Interviewer: The target is an archaeal dinitrogenase iron-molybdenum cofactor protein: MKLCFPTEGNAGFVELIGEHFGRTPTYTIYDLESHDVKVIDNSSEHMGGIGYPPELMKKEGVDILICRGLGRRALNMFIEYGIEVYIGATGSVEDAISDYKNMKLKKATFSDSCSEHKFGDHSKGSCHH

The starting antibody Fv, numbered sequentially along each of its heavy (HC) and light (LC) chains, is: VH: QVQLVQSGAEVKKPGSSVKVSCKASGGTFNLYTIHWVRQAPGQGLEWMGGIITFAPYRDYNQRFKGRVTITADESTSTAYMELSSLRSEDTAVYYCARDSDDRGLRHALVYWGQGTLVTVSS VL: DIVMTQTPLSLSVTPGQPASISCRSSQSLLRSDGNSYLHWYLQKPGQSPQLLIYFASNRFSGVPDRFSGSGSGTDFTLKISRVEAEDVGVYYCMQSLQYPITFGQGTKLEIK

Designer: All structures and outcomes here come from computed predictions, not from measurements.

Interviewer: The first trial is HC I52S, in CDR-H2. How does it fare?

Designer: It comes out behind the starting design in the prediction. Serine gives up much of isoleucine's nonpolar surface, but neither design settles reliably on the target, so I cannot point to a lost contact. The start remains the incumbent.

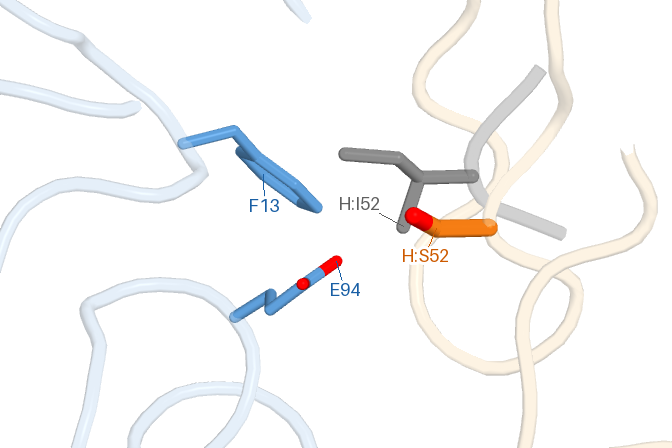
HC I52S is shown with target F13 and E94, with the old side chain gray, the new one orange and target residues blue. Throughout, dashed lines are the polar contacts of just the one model drawn; the description keeps to bonds found in a majority of the models.

Interviewer: What about LC S32F together with LC Y37S?

Designer: The pair is expected to hurt. CDR-L1 gains an aromatic ring at one position and loses one at another. With no dependable placement and both changed at once, neither replacement can be singled out.

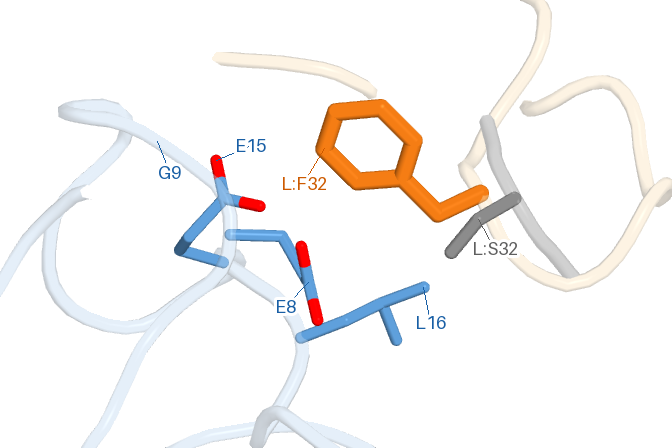
LC S32F is shown with target E8, G9, E15 and L16.

Interviewer: And HC Y57K combined with LC Y37E?

Designer: That is predicted to destabilize the complex. Tyrosines in CDR-H2 and CDR-L1 give way to flexible, charged side chains. Losing the rings may matter, though the binding geometry is too uncertain to tell.

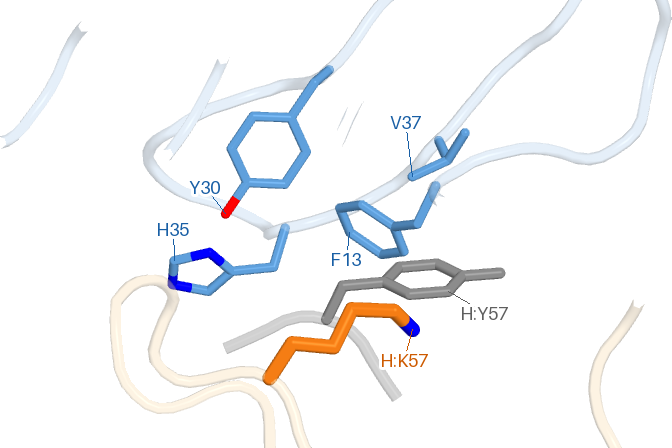
HC Y57K appears with target F13, Y30, H35 and V37.

Interviewer: What does HC F54K do in CDR-H2?

Designer: It comes out behind in the prediction. A hydrophobic ring becomes a positively charged chain, and the antibody still has no well-defined position on the target.

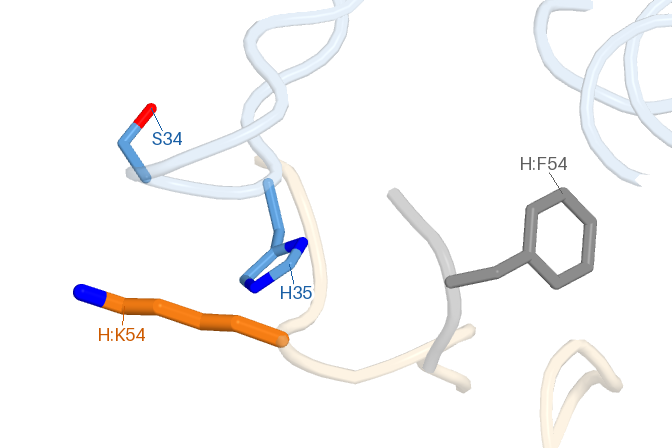
HC F54K is shown with target S34 and H35, with the old binder overlaid on the new pose.

Interviewer: In CDR-H3, how does HC R103S compare?

Designer: It is expected to hurt. Serine has neither the reach nor the charge of arginine, but there are no trustworthy contacts here to show which matters.

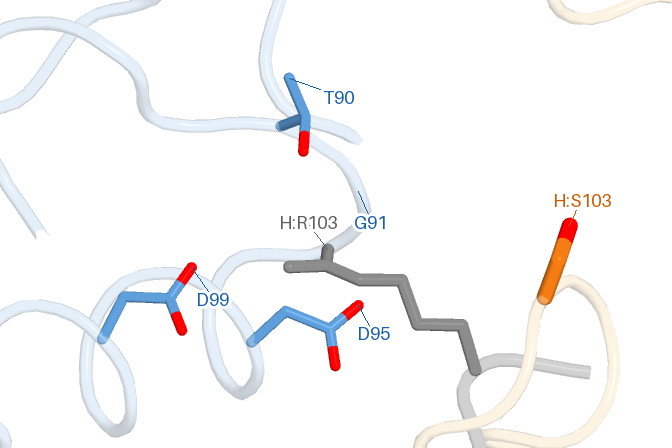
HC R103S appears with target T90, G91, D95 and D99.

Interviewer: What happens with HC F54R?

Designer: Arginine is predicted to destabilize the complex, as lysine is. Together they suggest that positive charge suits this position poorly, although neither gives a reliable structure to explain why.

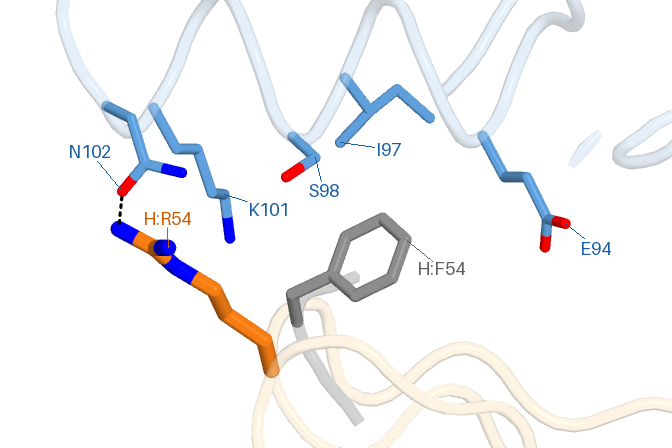
HC F54R is shown with target E94, I97, S98, K101 and N102.

Interviewer: And HC Y57L on its own?

Designer: It comes out behind in the prediction. Leucine is hydrophobic but lacks tyrosine's ring and hydroxyl, so hydrophobicity alone may be insufficient here. The placement stays unresolved.

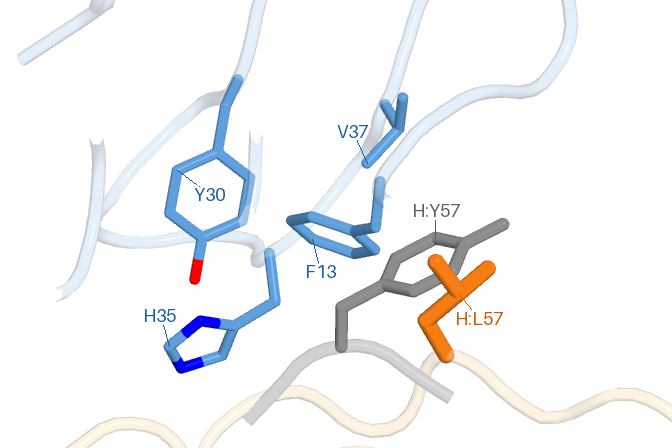
HC Y57L appears with target F13, Y30, H35 and V37.

Interviewer: How about HC R106I with HC H107V?

Designer: Together they are expected to hurt. Neighboring polar residues in CDR-H3 become branched and nonpolar, removing a charge and the capacity for side-chain hydrogen bonds. Without a credible interface, that is only a possible cause.

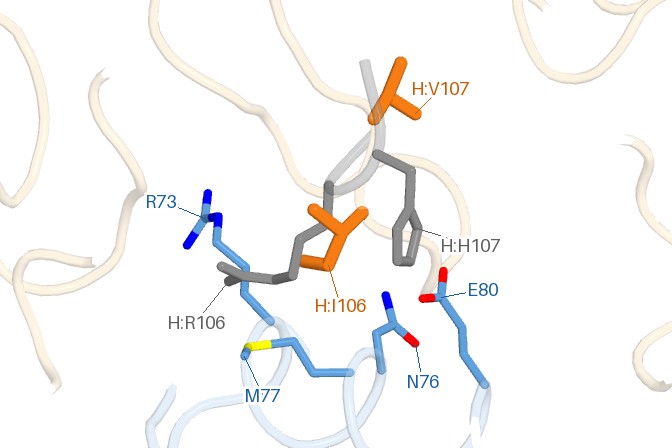
HC R106I and HC H107V are shown with target R73, N76, M77 and E80, with the old binder overlaid on the new pose.

Interviewer: What is the outcome for LC R31V?

Designer: It is predicted to destabilize the complex. CDR-L1 trades a long, positive side chain for a short, nonpolar one, again without contacts firm enough to interpret. The start is still the incumbent.

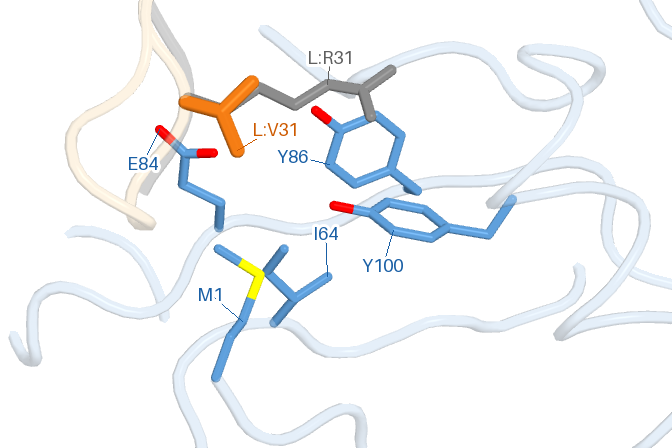
LC R31V is shown with target M1, I64, E84, Y86 and Y100, with the old binder overlaid on the new pose.

Interviewer: How about HC H107K with LC L97T?

Designer: This pair comes out ahead in the prediction, and both replacements carry forward in the new incumbent. The antibody now takes a defined position. HC K107, in CDR-H3, forms salt bridges with target E94 and D95, rests against E94 and hydrogen-bonds to target S92. LC T97, in CDR-L3, only grazes target A11 and V14.

Lysine reaches farther than histidine and is more consistently positive, which plausibly suits these acidic helix residues. The contacts point toward the lysine, but the trial does not separate the two replacements.

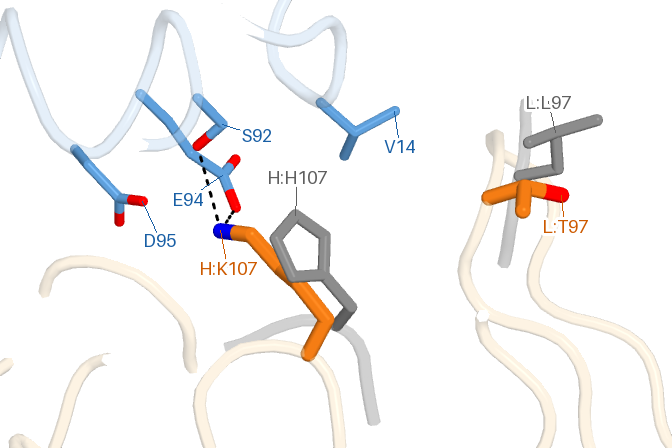
HC H107K and LC L97T appear with target V14, S92, E94 and D95.

Interviewer: From that incumbent, what does HC R106Q do?

Designer: The prediction is essentially unchanged, so the incumbent keeps arginine. HC R106 lies against target D95 and forms a salt bridge with it, whereas glutamine offers it a hydrogen bond.

CDR-H2 contacts shift as well. HC F54 gains packing against target Y30 and a backbone hydrogen bond to target H35, while HC R58 takes over from HC Y57 against target F13. The new interactions may offset the lost ones, or this salt bridge may contribute little.

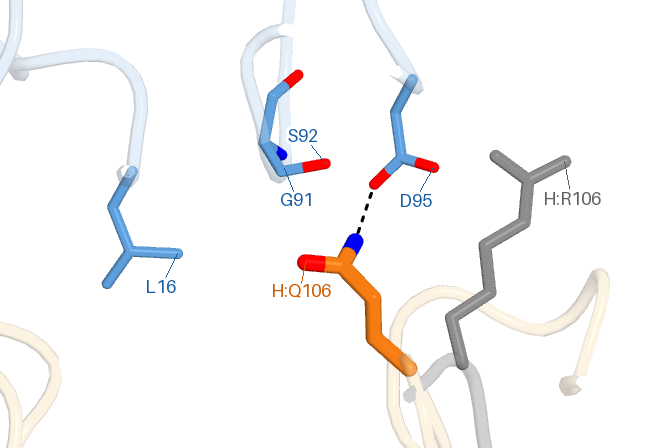
HC R106Q is shown with target L16, G91, S92 and D95.

Interviewer: And LC Q98F, in CDR-L3?

Designer: It comes out far behind in the prediction. The glutamine merely brushes target V14, yet with phenylalanine the antibody loses its reliable placement. Such a light contact does not explain so large a loss. Perhaps the bulky ring crowds the interface or disturbs the loop.

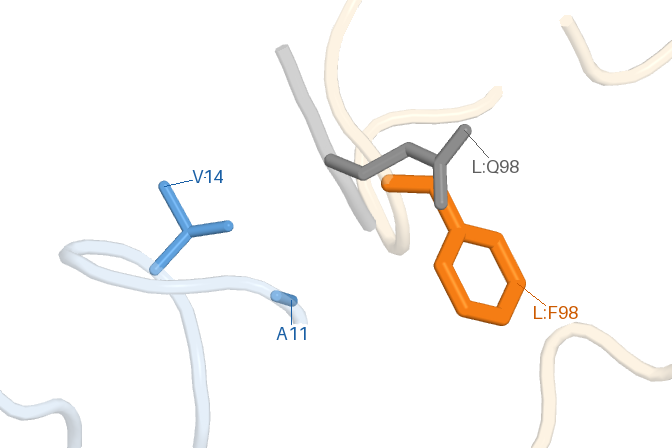
LC Q98F appears with target A11 and V14.

Interviewer: What happens with HC F54I?

Designer: It is predicted to stabilize the complex greatly, and it joins the incumbent. Phenylalanine sits against target I97, S98 and K101 on the helix. Isoleucine keeps the packing with S98 and K101, gives up I97 and adds a backbone hydrogen bond to K101.

Its neighbors gain too. HC A55 makes a backbone hydrogen bond to target K101, HC P56 makes one to target Y30, and HC Y57 meets target V37. Meanwhile, HC K107 loses its packing against target E94. My inference is that a smaller hydrophobic side chain lets CDR-H2 seat more closely. Long, charged lysine and arginine might not allow that, though those trials use the starting background.

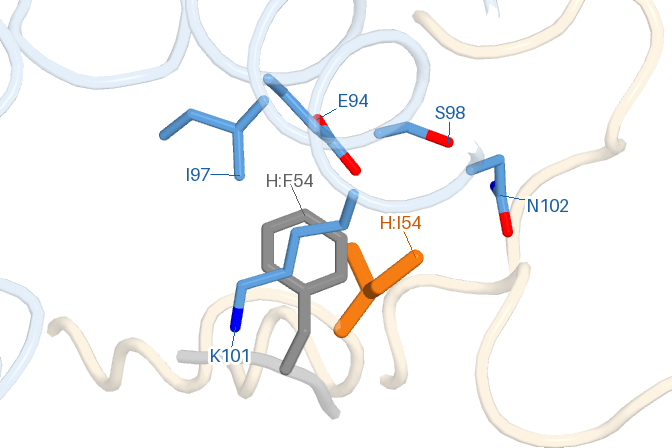
HC F54I is shown with target E94, I97, S98, K101 and N102.

Interviewer: How do HC R106N and LC R31Q fare together?

Designer: They are expected to hurt, and neither is kept. At HC 106, the salt bridge to target D95 becomes a hydrogen bond. LC R31 forms a salt bridge with target E15, hydrogen-bonds to the backbone of target V14 and lies against target L16, while glutamine retains only a faint touch on L16.

I suspect the light-chain replacement, since HC R106Q makes a similar exchange at no clear cost and LC R31V also falls behind. Still, asparagine is shorter than glutamine and could share the blame.

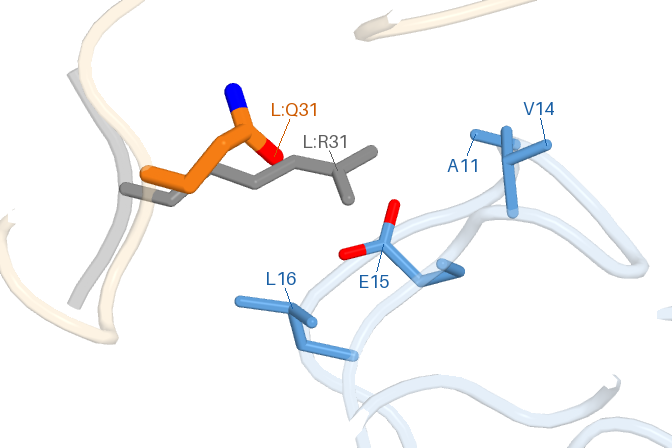
LC R31Q appears with target A11, V14, E15 and L16.

Interviewer: What does HC R103S do on the current incumbent?

Designer: It is predicted to destabilize the complex severely, so arginine stays. HC R103 hydrogen-bonds to target T90, leans on target D95 and forms a salt bridge with target D99. With serine, the antibody no longer has a dependable position. A short, neutral side chain probably cannot span those partners, which agrees with the direction of the earlier HC R103S trial.

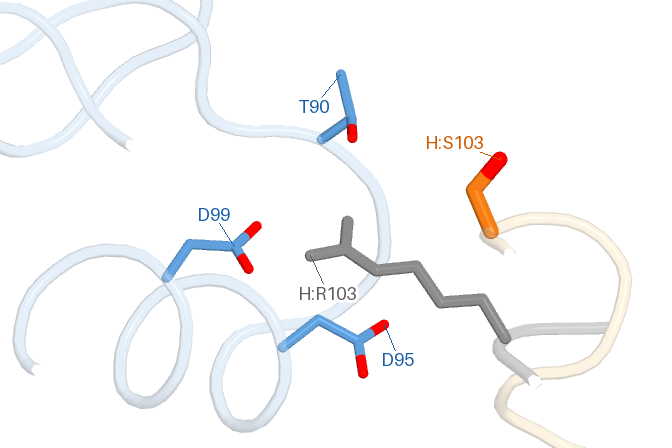
HC R103S is shown with target T90, D95 and D99.

Interviewer: And LC I101L, in CDR-L3?

Designer: It is expected to help, and it enters the incumbent. Neither isoleucine nor leucine touches the target consistently, so contacts do not explain the gain. The different branching might adjust packing within the antibody.

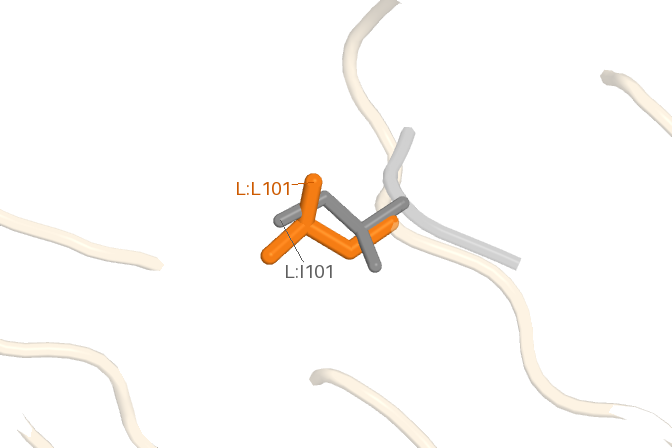
LC I101L is shown with no target residue close enough to be drawn.

Interviewer: Which design is best overall?

Designer: The one carrying HC F54I, HC H107K, LC L97T and LC I101L. It comes out far ahead of the start in the prediction, with moderate confidence in its modelled interface.

Its sequence is: VH: QVQLVQSGAEVKKPGSSVKVSCKASGGTFNLYTIHWVRQAPGQGLEWMGGIITIAPYRDYNQRFKGRVTITADESTSTAYMELSSLRSEDTAVYYCARDSDDRGLRKALVYWGQGTLVTVSS VL: DIVMTQTPLSLSVTPGQPASISCRSSQSLLRSDGNSYLHWYLQKPGQSPQLLIYFASNRFSGVPDRFSGSGSGTDFTLKISRVEAEDVGVYYCMQSTQYPLTFGQGTKLEIK

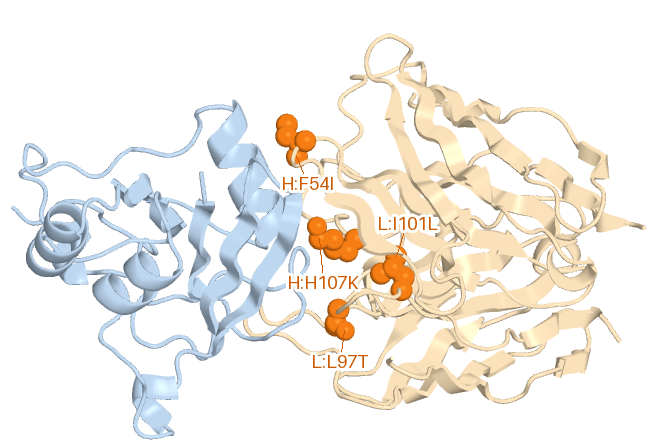
The whole final complex is shown with the target pale blue, the binder pale orange and side chains that differ from the start as orange spheres.

Interviewer: What does this target want from a binder?

Designer: The predictions favor long, positive side chains facing its acidic residues: HC R103 at target D99, HC K107 at target E94 and LC R31 at target E15. HC R106 pairs with target D95, though glutamine appears to serve about as well.

They also favor a largely hydrophobic CDR-H2. Compact HC I54 fits against target S98 and K101, HC I52 against target F13 and E94, and aromatic HC Y57 against target F13 and V37. Backbone hydrogen bonds from HC I54, A55 and P56 tie the loop to target K101 and Y30. Small hydroxyl side chains add hydrogen bonds, HC T33 to target E94 and LC S32 to target E8. Leucine is preferred at LC 101, presumably for an indirect reason.

The predictions argue against positive charge at HC 54, serine at HC 52 or HC 103, leucine at HC 57 and giving up arginine at LC 31. They also strongly disfavor phenylalanine at LC 98, however lightly that position touches the target.